The target is a bacterial phosphopantetheine adenylyltransferase, an enzyme of coenzyme A biosynthesis. Its site combines helices, strands and loops, and the binder is a nanobody.

Target sequence: MTLAVCPGSFDPVTFGHLDVFARAASLFDEVVILVAHNSSKNPLFSPRQRVEFIREEVRHMANVRVEDFGGLLVDFCRDIRADAIVKGLRSAVDLDAEYPMALMNREISGIETVFLVGDPAKGHIASSLVKDVARHKGDVRSFVPARVARALEEEMQ

Starting binder: QVQLVESGGGLVQAGGSLRLSCAASGFSISFYSMGWYRQAPGKEREFVAAITWNGGSTYYADSVKGRFTISRDNAKNTVYLQMNSLKPEDTAVYYCAVYLDSFTGSGGDLDYWGQGTQVTVSS

Modelled complex:
Amino acid sequence: MTLAVCPGSFDPVTFGHLDVFARAASLFDEVVILVAHNSSKNPLFSPRQRVEFIREEVRHMANVRVEDFGGLLVDFCRDIRADAIVKGLRSAVDLDAEYPMALMNREISGIETVFLVGDPAKGHIASSLVKDVARHKGDVRSFVPARVARALEEEMQ
Amino acid sequence: QVQLVESGGGLVQAGGSLRLSCAASGFSISFYSMGWYRQAPGKEREFVAAITWNGGSTYYADSVKGRFTISRDNAKNTVYLQMNSLKPEDTAVYYCAVYLDSFTGSGGDLDYWGQGTQVTVSS
């Protein structure tokens, strides 16, 4: 039985993220989507909100669960005996940011990182783009699930 | 190495026009949505415009709508900002940036900015 962890901030989750989750779910026996507490100095949504947004979208995937996380990724992966960290990859820019982390995680804990190539039509959707568009009265419905779009509208009032 | 280089800034009188360019190297912009931001002295950097990866949608701050147009030429790996009807309040350093998704661990923050190009609009 293989267990993958898909970590990220998901602030908010986008259709690009969901595409990668579905691909991971087709390749591994179990998938944990792991919402990181950290990263930006001013996250838009709480960890609980981010978890719930994702759970709604993946609830019918029997092999997928969603968790939030405040500590080191490799410690979480060790505690659940994860086989791989799984992340989406589009190009050299993504790889430049992720390669040093993948090497460090292997060195610290032995866990491998697997990169999946997502649907190019969805890979351009970045959470920061979604937030900028929403802040400036743009329509985000093509980037994020409906519940997320409504939450963005409420936050931008 | 990943690089964004803005050009086309300068001094212009109110009501005038400028066209900014952002040349990318080390990666293809065809995979990314791109944006323009600006920072006036003593102020925080603010959003100006964004364009999706395929050019299908554009977004603007209210203060520039109708006056500024963002565009892209993926074959030249370049993003443009056409600025018309310039006002003194448009005076700022203008920055080009690439939108990264939160899968990279950045939380959706923009990681790659150019050095900026100065735009000065005289009254």

All structures and binding effects described here are computed, not measured. Numbering is sequential along each chain and follows no antibody scheme. Mutated residues belong to the binder and their contact partners to the target. Each design is compared with the parent sequence, the best found up to that point.

## Design 1: position 102

The binder is changed by Ser102Leu, at a CDR3 position with no steady contact. No net effect on predicted binding follows. Leucine reaches Ala97, but small gains and losses elsewhere may cancel out, and the parent sequence stays.

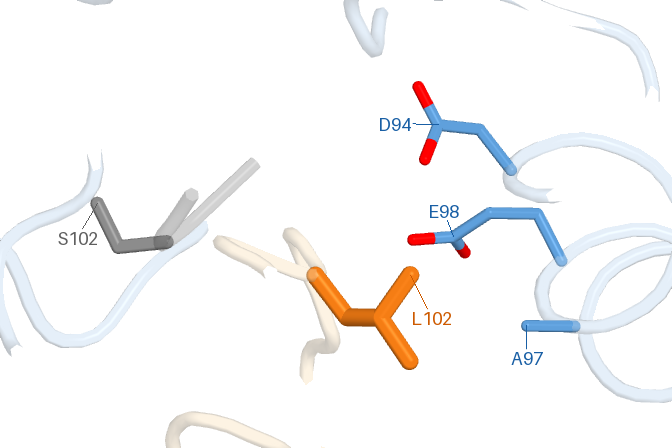
Ser102Leu near target Asp94, Ala97 and Glu98, with the old side chain gray, the new orange and the target blue. These views use one predicted model apiece and draw its polar contacts as dashes; the discussion ignores those that don't recur across predictions.

## Design 2: positions 107 and 110

Gly107 of CDR3 grazes Ser9, Ser39 and Lys131, while Leu110 grazes Ser128. If Gly107Tyr and Leu110Thr are made, the binder is expected to bind about equally well. Neither new residue makes firm contact, which probably explains the indifference, and neither is kept.

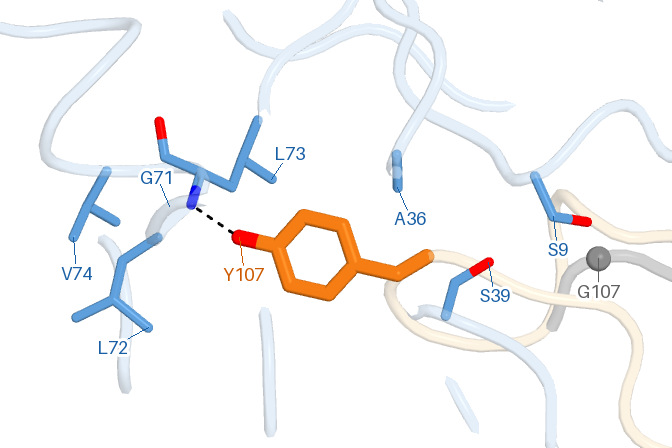
Gly107Tyr with target Ser9, Ser39 and Leu73.

## Design 3: positions 101 and 104

In CDR3, Asp101 rests against Ala126, and Thr104 brushes Ala97 and Glu98. The Asp101Tyr and Thr104Asn mutations compromise predicted affinity and are discarded. Tyrosine hydrogen-bonds to the backbone of Gly16 and His17, and asparagine to Glu98. Accommodating the ring may displace the binder, whose Leu100 loses Val93.

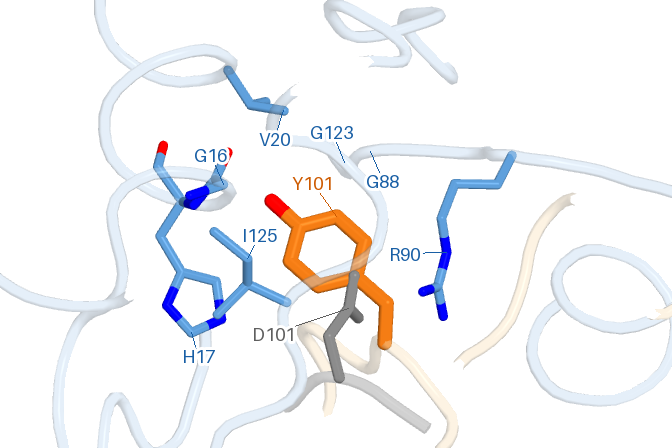
Asp101Tyr with target Gly16, His17, Val20 and Arg90.

## Design 4: positions 31 and 100

Phe31Val replaces a CDR1 ring skimming Arg90, Ser91 and His124, and Leu100Trp a CDR3 side chain lying on Val93. Predicted binding moves upward, making this the parent sequence. Valine remains marginal, while tryptophan spans Val93 and Ala97. Wider nonpolar coverage is a plausible cause, although the mutations are not separated.

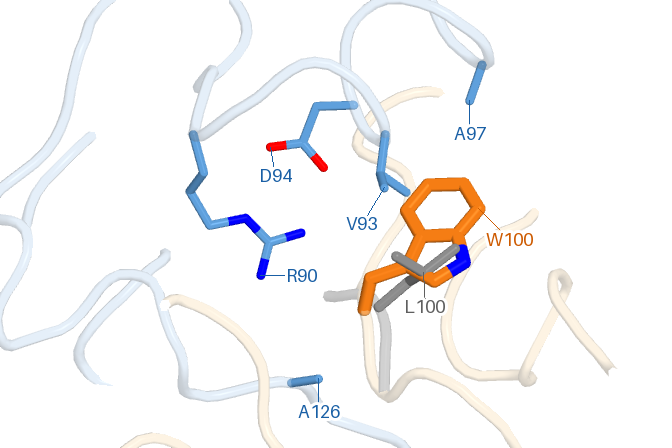
Leu100Trp with target Val93, Asp94 and Ala97.

## Design 5: position 101

Asp101 now hydrogen-bonds to His17 and the Ser127 backbone. Relative to the parent sequence, Asp101Ile seems to strongly disfavor the modelled complex, and it is dropped. Isoleucine contacts Arg90, Gly123, Ile125 and Ala126, but its side chain cannot hydrogen-bond, and the binder's Trp100 loses Ala97. This spot apparently suits a short polar group.

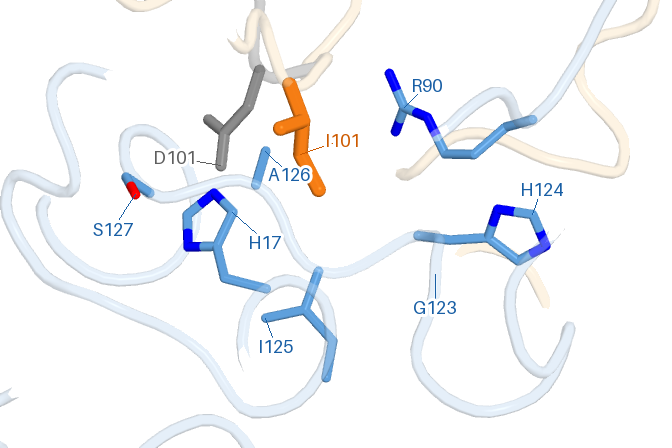
Asp101Ile with target His17, Ala126 and Ser127.

## Design 6: positions 27 and 102

Phe27 of CDR1 lies on Val93, and Ser102 just reaches Glu98. Phe27Ile with Ser102Gly merits attention because it improves predicted binding, and both enter the parent sequence. Isoleucine retains Val93, glycine grazes Arg90, and the binder's Val31 gains a backbone hydrogen bond to His124. Glycine may relax CDR3, but either mutation could be responsible.

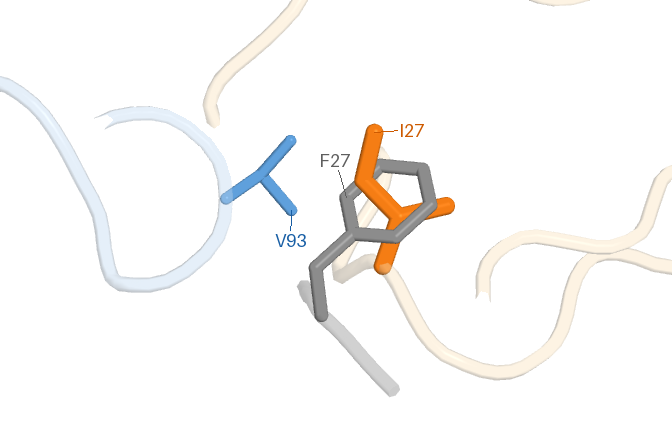
Phe27Ile with target Val93.

## Design 7: positions 33 and 107

Ser33 of CDR1 sits against Leu129, and the Gly107 backbone hydrogen-bonds to Lys131. The binder is changed by Ser33Arg and Gly107Asn. Severe impairment of predicted binding follows, and both are discarded. No reliable pose emerges. Since position 107 has tolerated tyrosine, crowding of the long, charged arginine against Leu129 is the likelier cause.

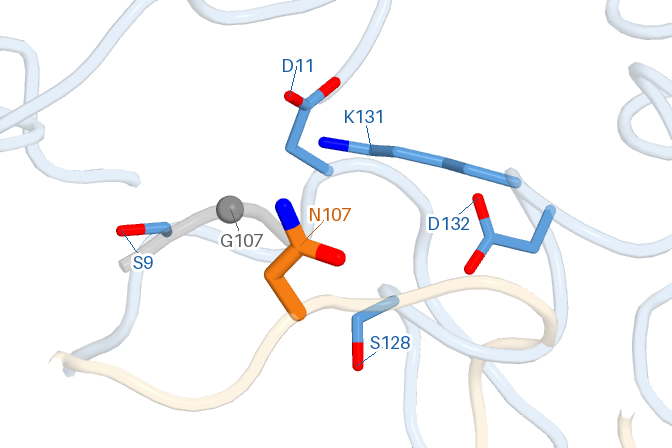
Gly107Asn with target Ser9, Ser128 and Lys131.

## Design 8: positions 106 and 109

Ser106 and Asp109 of CDR3 only brush Ser40. With Ser106Gly and Asp109Pro, the binder is expected to bind about as well as before. Glycine forms a backbone hydrogen bond to Lys131 and proline grazes Ser128, while the binder's Val31 loses His124. The exchange appears even, and the parent sequence stands.

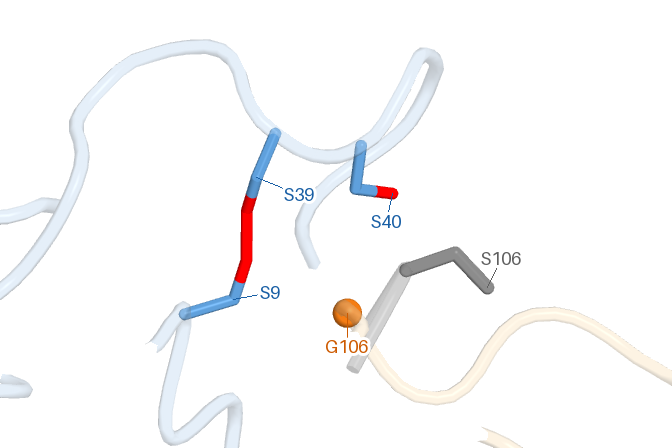
Ser106Gly with target Ser9, Ser39 and Ser40.

## Design 9: position 59

Tyr59 of CDR2 covers Val133 and Gly138. The Tyr59Val mutation spares predicted affinity but is not adopted. Valine keeps Val133 and trades Gly138 for His136, suggesting that the aromatic ring is dispensable.

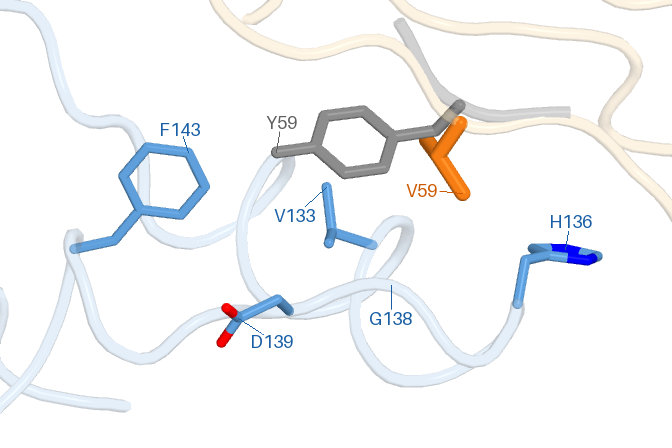
Tyr59Val with target Val133, His136 and Gly138.

## Design 10: positions 99 and 110

Tyr99Glu removes a CDR3 ring that lies against Ser128, Leu129 and Asp132 and hydrogen-bonds to the last. Leu110Ile alters a slight contact with Ser128. Predicted binding moves sharply downward, so neither is kept. The pose is too uncertain to read, but glutamate could repel Asp132.

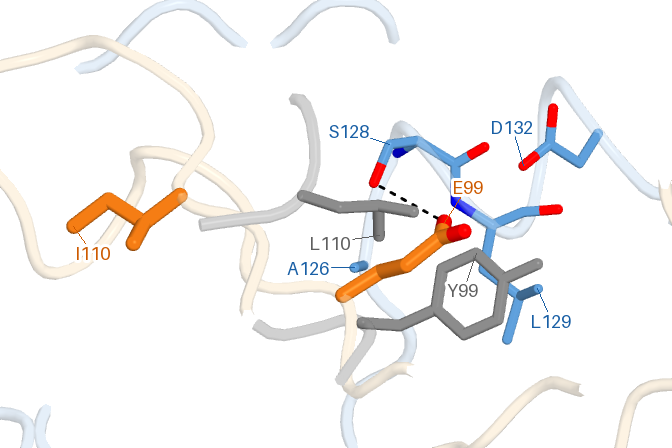
Tyr99Glu and Leu110Ile with target Ser128, Leu129 and Asp132.

## Design 11: positions 99 and 102

Tyr99Trp enlarges the same ring, and Gly102Tyr adds another where glycine skims Arg90. Relative to the parent sequence, the pair seems to heavily disfavor the computed complex and is set aside. No dependable pose is found, perhaps because the added bulk overfills the site.

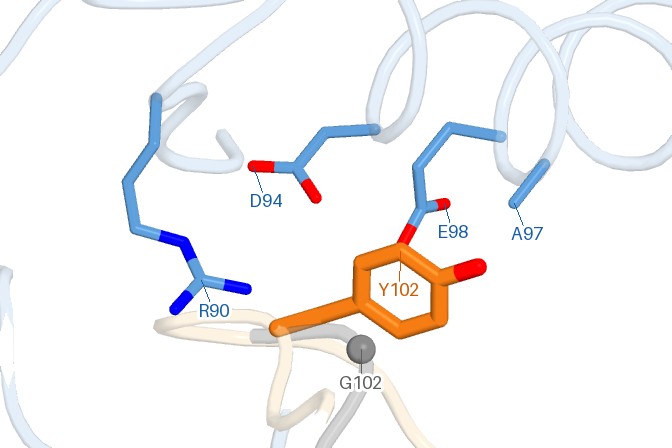
Gly102Tyr with target Arg90, Asp94 and Glu98.

## Design 12: position 59

Tyr59Leu again replaces the ring over Val133 and Gly138. It is of interest because it impairs predicted binding, and it is not retained. Leucine touches Val133 and His136 just as valine does, so these contacts do not explain the difference. Elsewhere, the binder's Val31 loses His124 and its Trp53 loses Ile125.

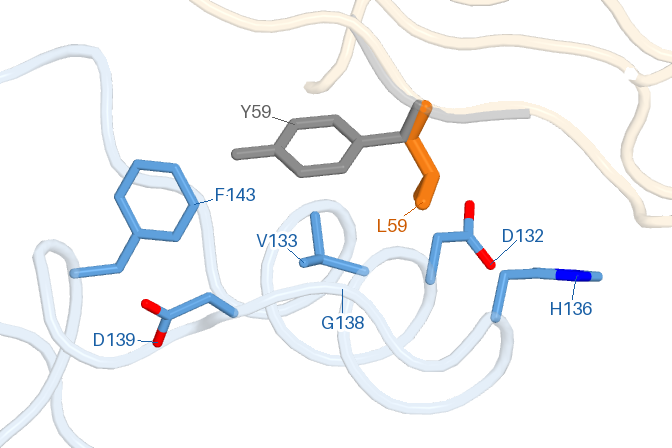
Tyr59Leu with target Val133, His136 and Phe143.

## Design 13: positions 50 and 102

Ala50 of CDR2 lightly touches Leu129, as Gly102 does Arg90. The binder is changed by Ala50Val and Gly102Ile. Predicted binding suffers a large impairment, and the parent sequence stays. Valine presses on Leu129, isoleucine meets Asp94, and the binder's Tyr112 loses Val93. Leucine was tolerated at 102, so branching close to the backbone, at either position, may matter more than size.

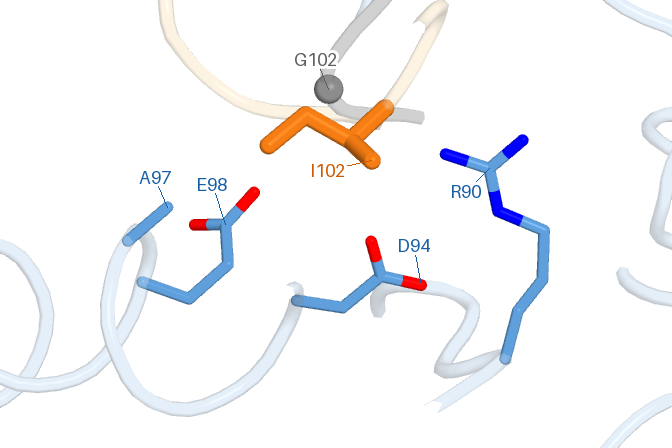
Gly102Ile with target Arg90, Asp94 and Ala97.

## Design 14: positions 106 and 107

Ser106 grazes Ser40, and the Gly107 backbone bonds to Lys131. If Ser106Gly and Gly107Glu are made, the binder should bind about equally well in the model. The new residues merely skim Ser9 and Asn38, respectively, suggesting that this stretch contributes little. Neither is carried forward.

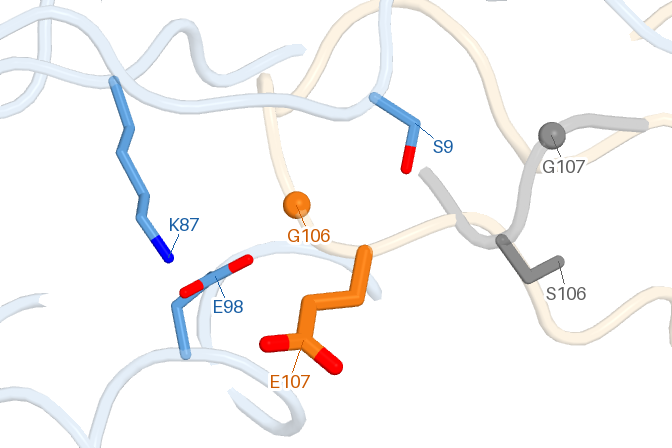
Ser106Gly and Gly107Glu with target Ser9, Lys87 and Glu98.

## Design 15: position 53

Trp53 of CDR2 lies against His124, Ile125 and Phe143. The Trp53Asn mutation boosts predicted affinity and joins the parent sequence. Asparagine keeps only His124, but the binder's Tyr32, Thr52 and Thr104 gain Arg90, His124 and Glu98, respectively. Removing bulk may let the loops settle better, despite some lost contacts.

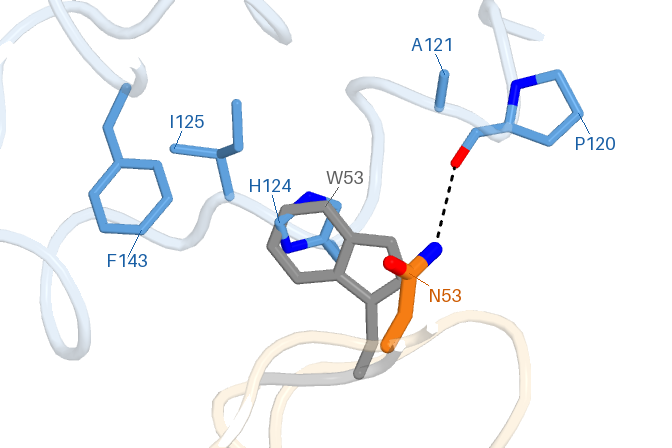
Trp53Asn with target His124, Ile125 and Phe143.

## Design 16: positions 99 and 100

Tyr99Arg replaces the ring bonded to Asp132, and Trp100Leu a residue that hydrogen-bonds to Asp94 and covers Ala97. Predicted binding moves downward, and both are dropped. Arginine forms a salt bridge with Asp132 and a hydrogen bond to Ser128 but leaves Leu129. Leucine keeps only a backbone hydrogen bond to Arg90. The charge pair apparently cannot offset the losses.

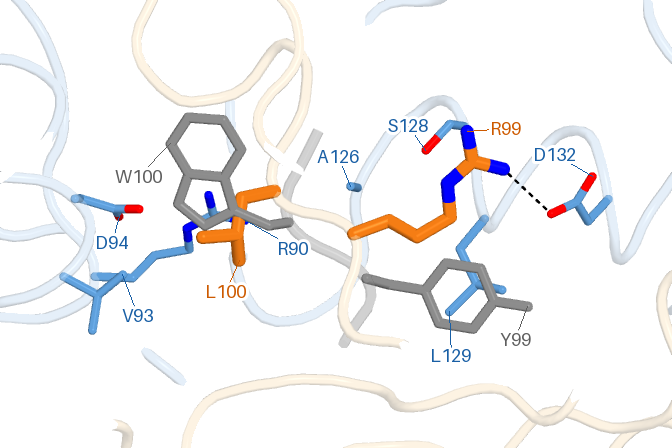
Tyr99Arg and Trp100Leu with target Asp94, Ser128 and Asp132.

## Design 17: positions 99 and 100

Tyr99Pro and Trp100Leu replace the same aromatic residues facing Asp132 and Asp94. They seem to leave predicted complex formation unaffected, and the parent sequence stands. Proline touches Leu129 without bonding to Asp132. Only position 99 differs from the preceding design, so nonpolar contact with Leu129, or a stiffer loop, may be worth more than the salt bridge.

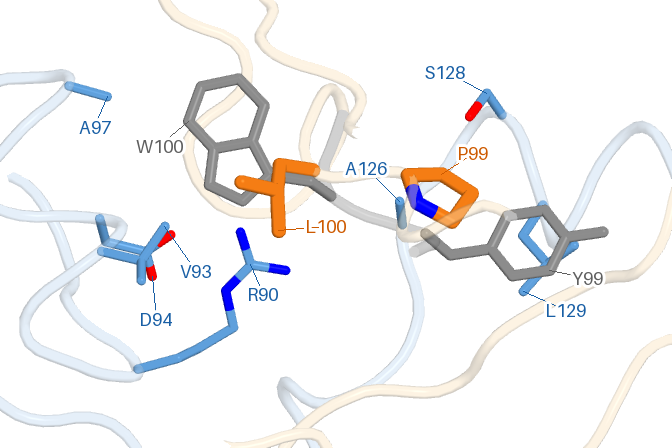
Tyr99Pro and Trp100Leu with target Val93, Ala97 and Leu129.

## Design 18: positions 99 and 101

Tyr99 lies across Ser128, Leu129 and Asp132, while Asp101 forms a backbone-to-backbone hydrogen bond with Ser127. Tyr99Leu with Asp101Glu is notable because it greatly impairs predicted binding, and it is discarded. No trustworthy pose results. Glutamate may be too long despite preserving the charge, though leucine could also be at fault.

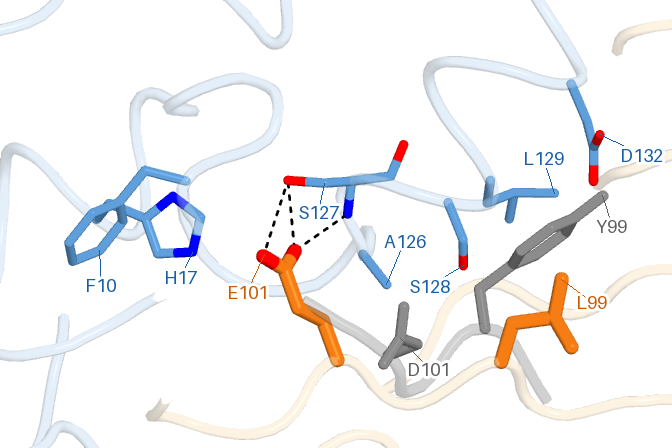
Asp101Glu and Tyr99Leu with target His17, Ser127 and Asp132.

## What the predictions favor

Design 15 is the best overall, carrying Phe27Ile, Phe31Val, Trp53Asn, Leu100Trp and Ser102Gly. It has a confidently modelled interface and is predicted to bind far better than the starting binder.

Final binder: QVQLVESGGGLVQAGGSLRLSCAASGISISVYSMGWYRQAPGKEREFVAAITNNGGSTYYADSVKGRFTISRDNAKNTVYLQMNSLKPEDTAVYYCAVYWDGFTGSGGDLDYWGQGTQVTVSS

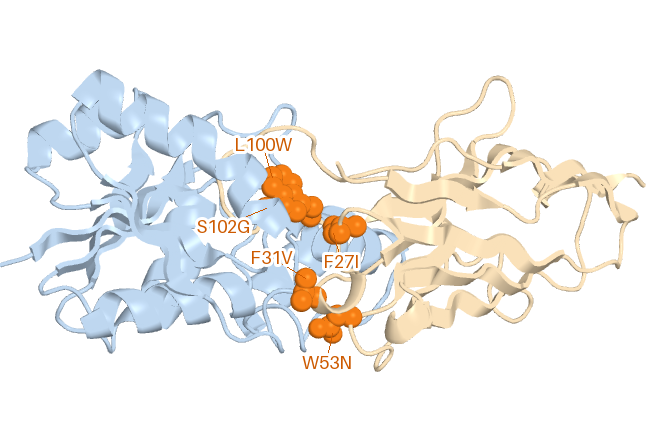
The final complex, with the target pale blue, the binder pale orange and the mutated side chains as orange spheres.

The predictions favor nonpolar cover for target Val93 and Ala97, supplied by the binder's Val2, Ile27, Tyr112 and Trp100. The binder's Tyr37, Phe47 and Tyr99 surround target Asp132, and its Phe103 lies against target Gly16, Gly88 and Arg90, although only Tyr99 among these is varied. Position 99 appears suited to tyrosine or proline, both of which reach target Leu129. Position 101 favors aspartate beside target Ser127, position 53 a small polar residue beside target His124, and position 102 probably glycine.

Binder positions 106, 107, 109 and 110 appear fairly permissive, and 59 accepts valine but not leucine. The predictions argue against replacing Asp101 and, less certainly because these mutations come in pairs, against charge at 99 or added bulk at 33 and 50, which face target Leu129.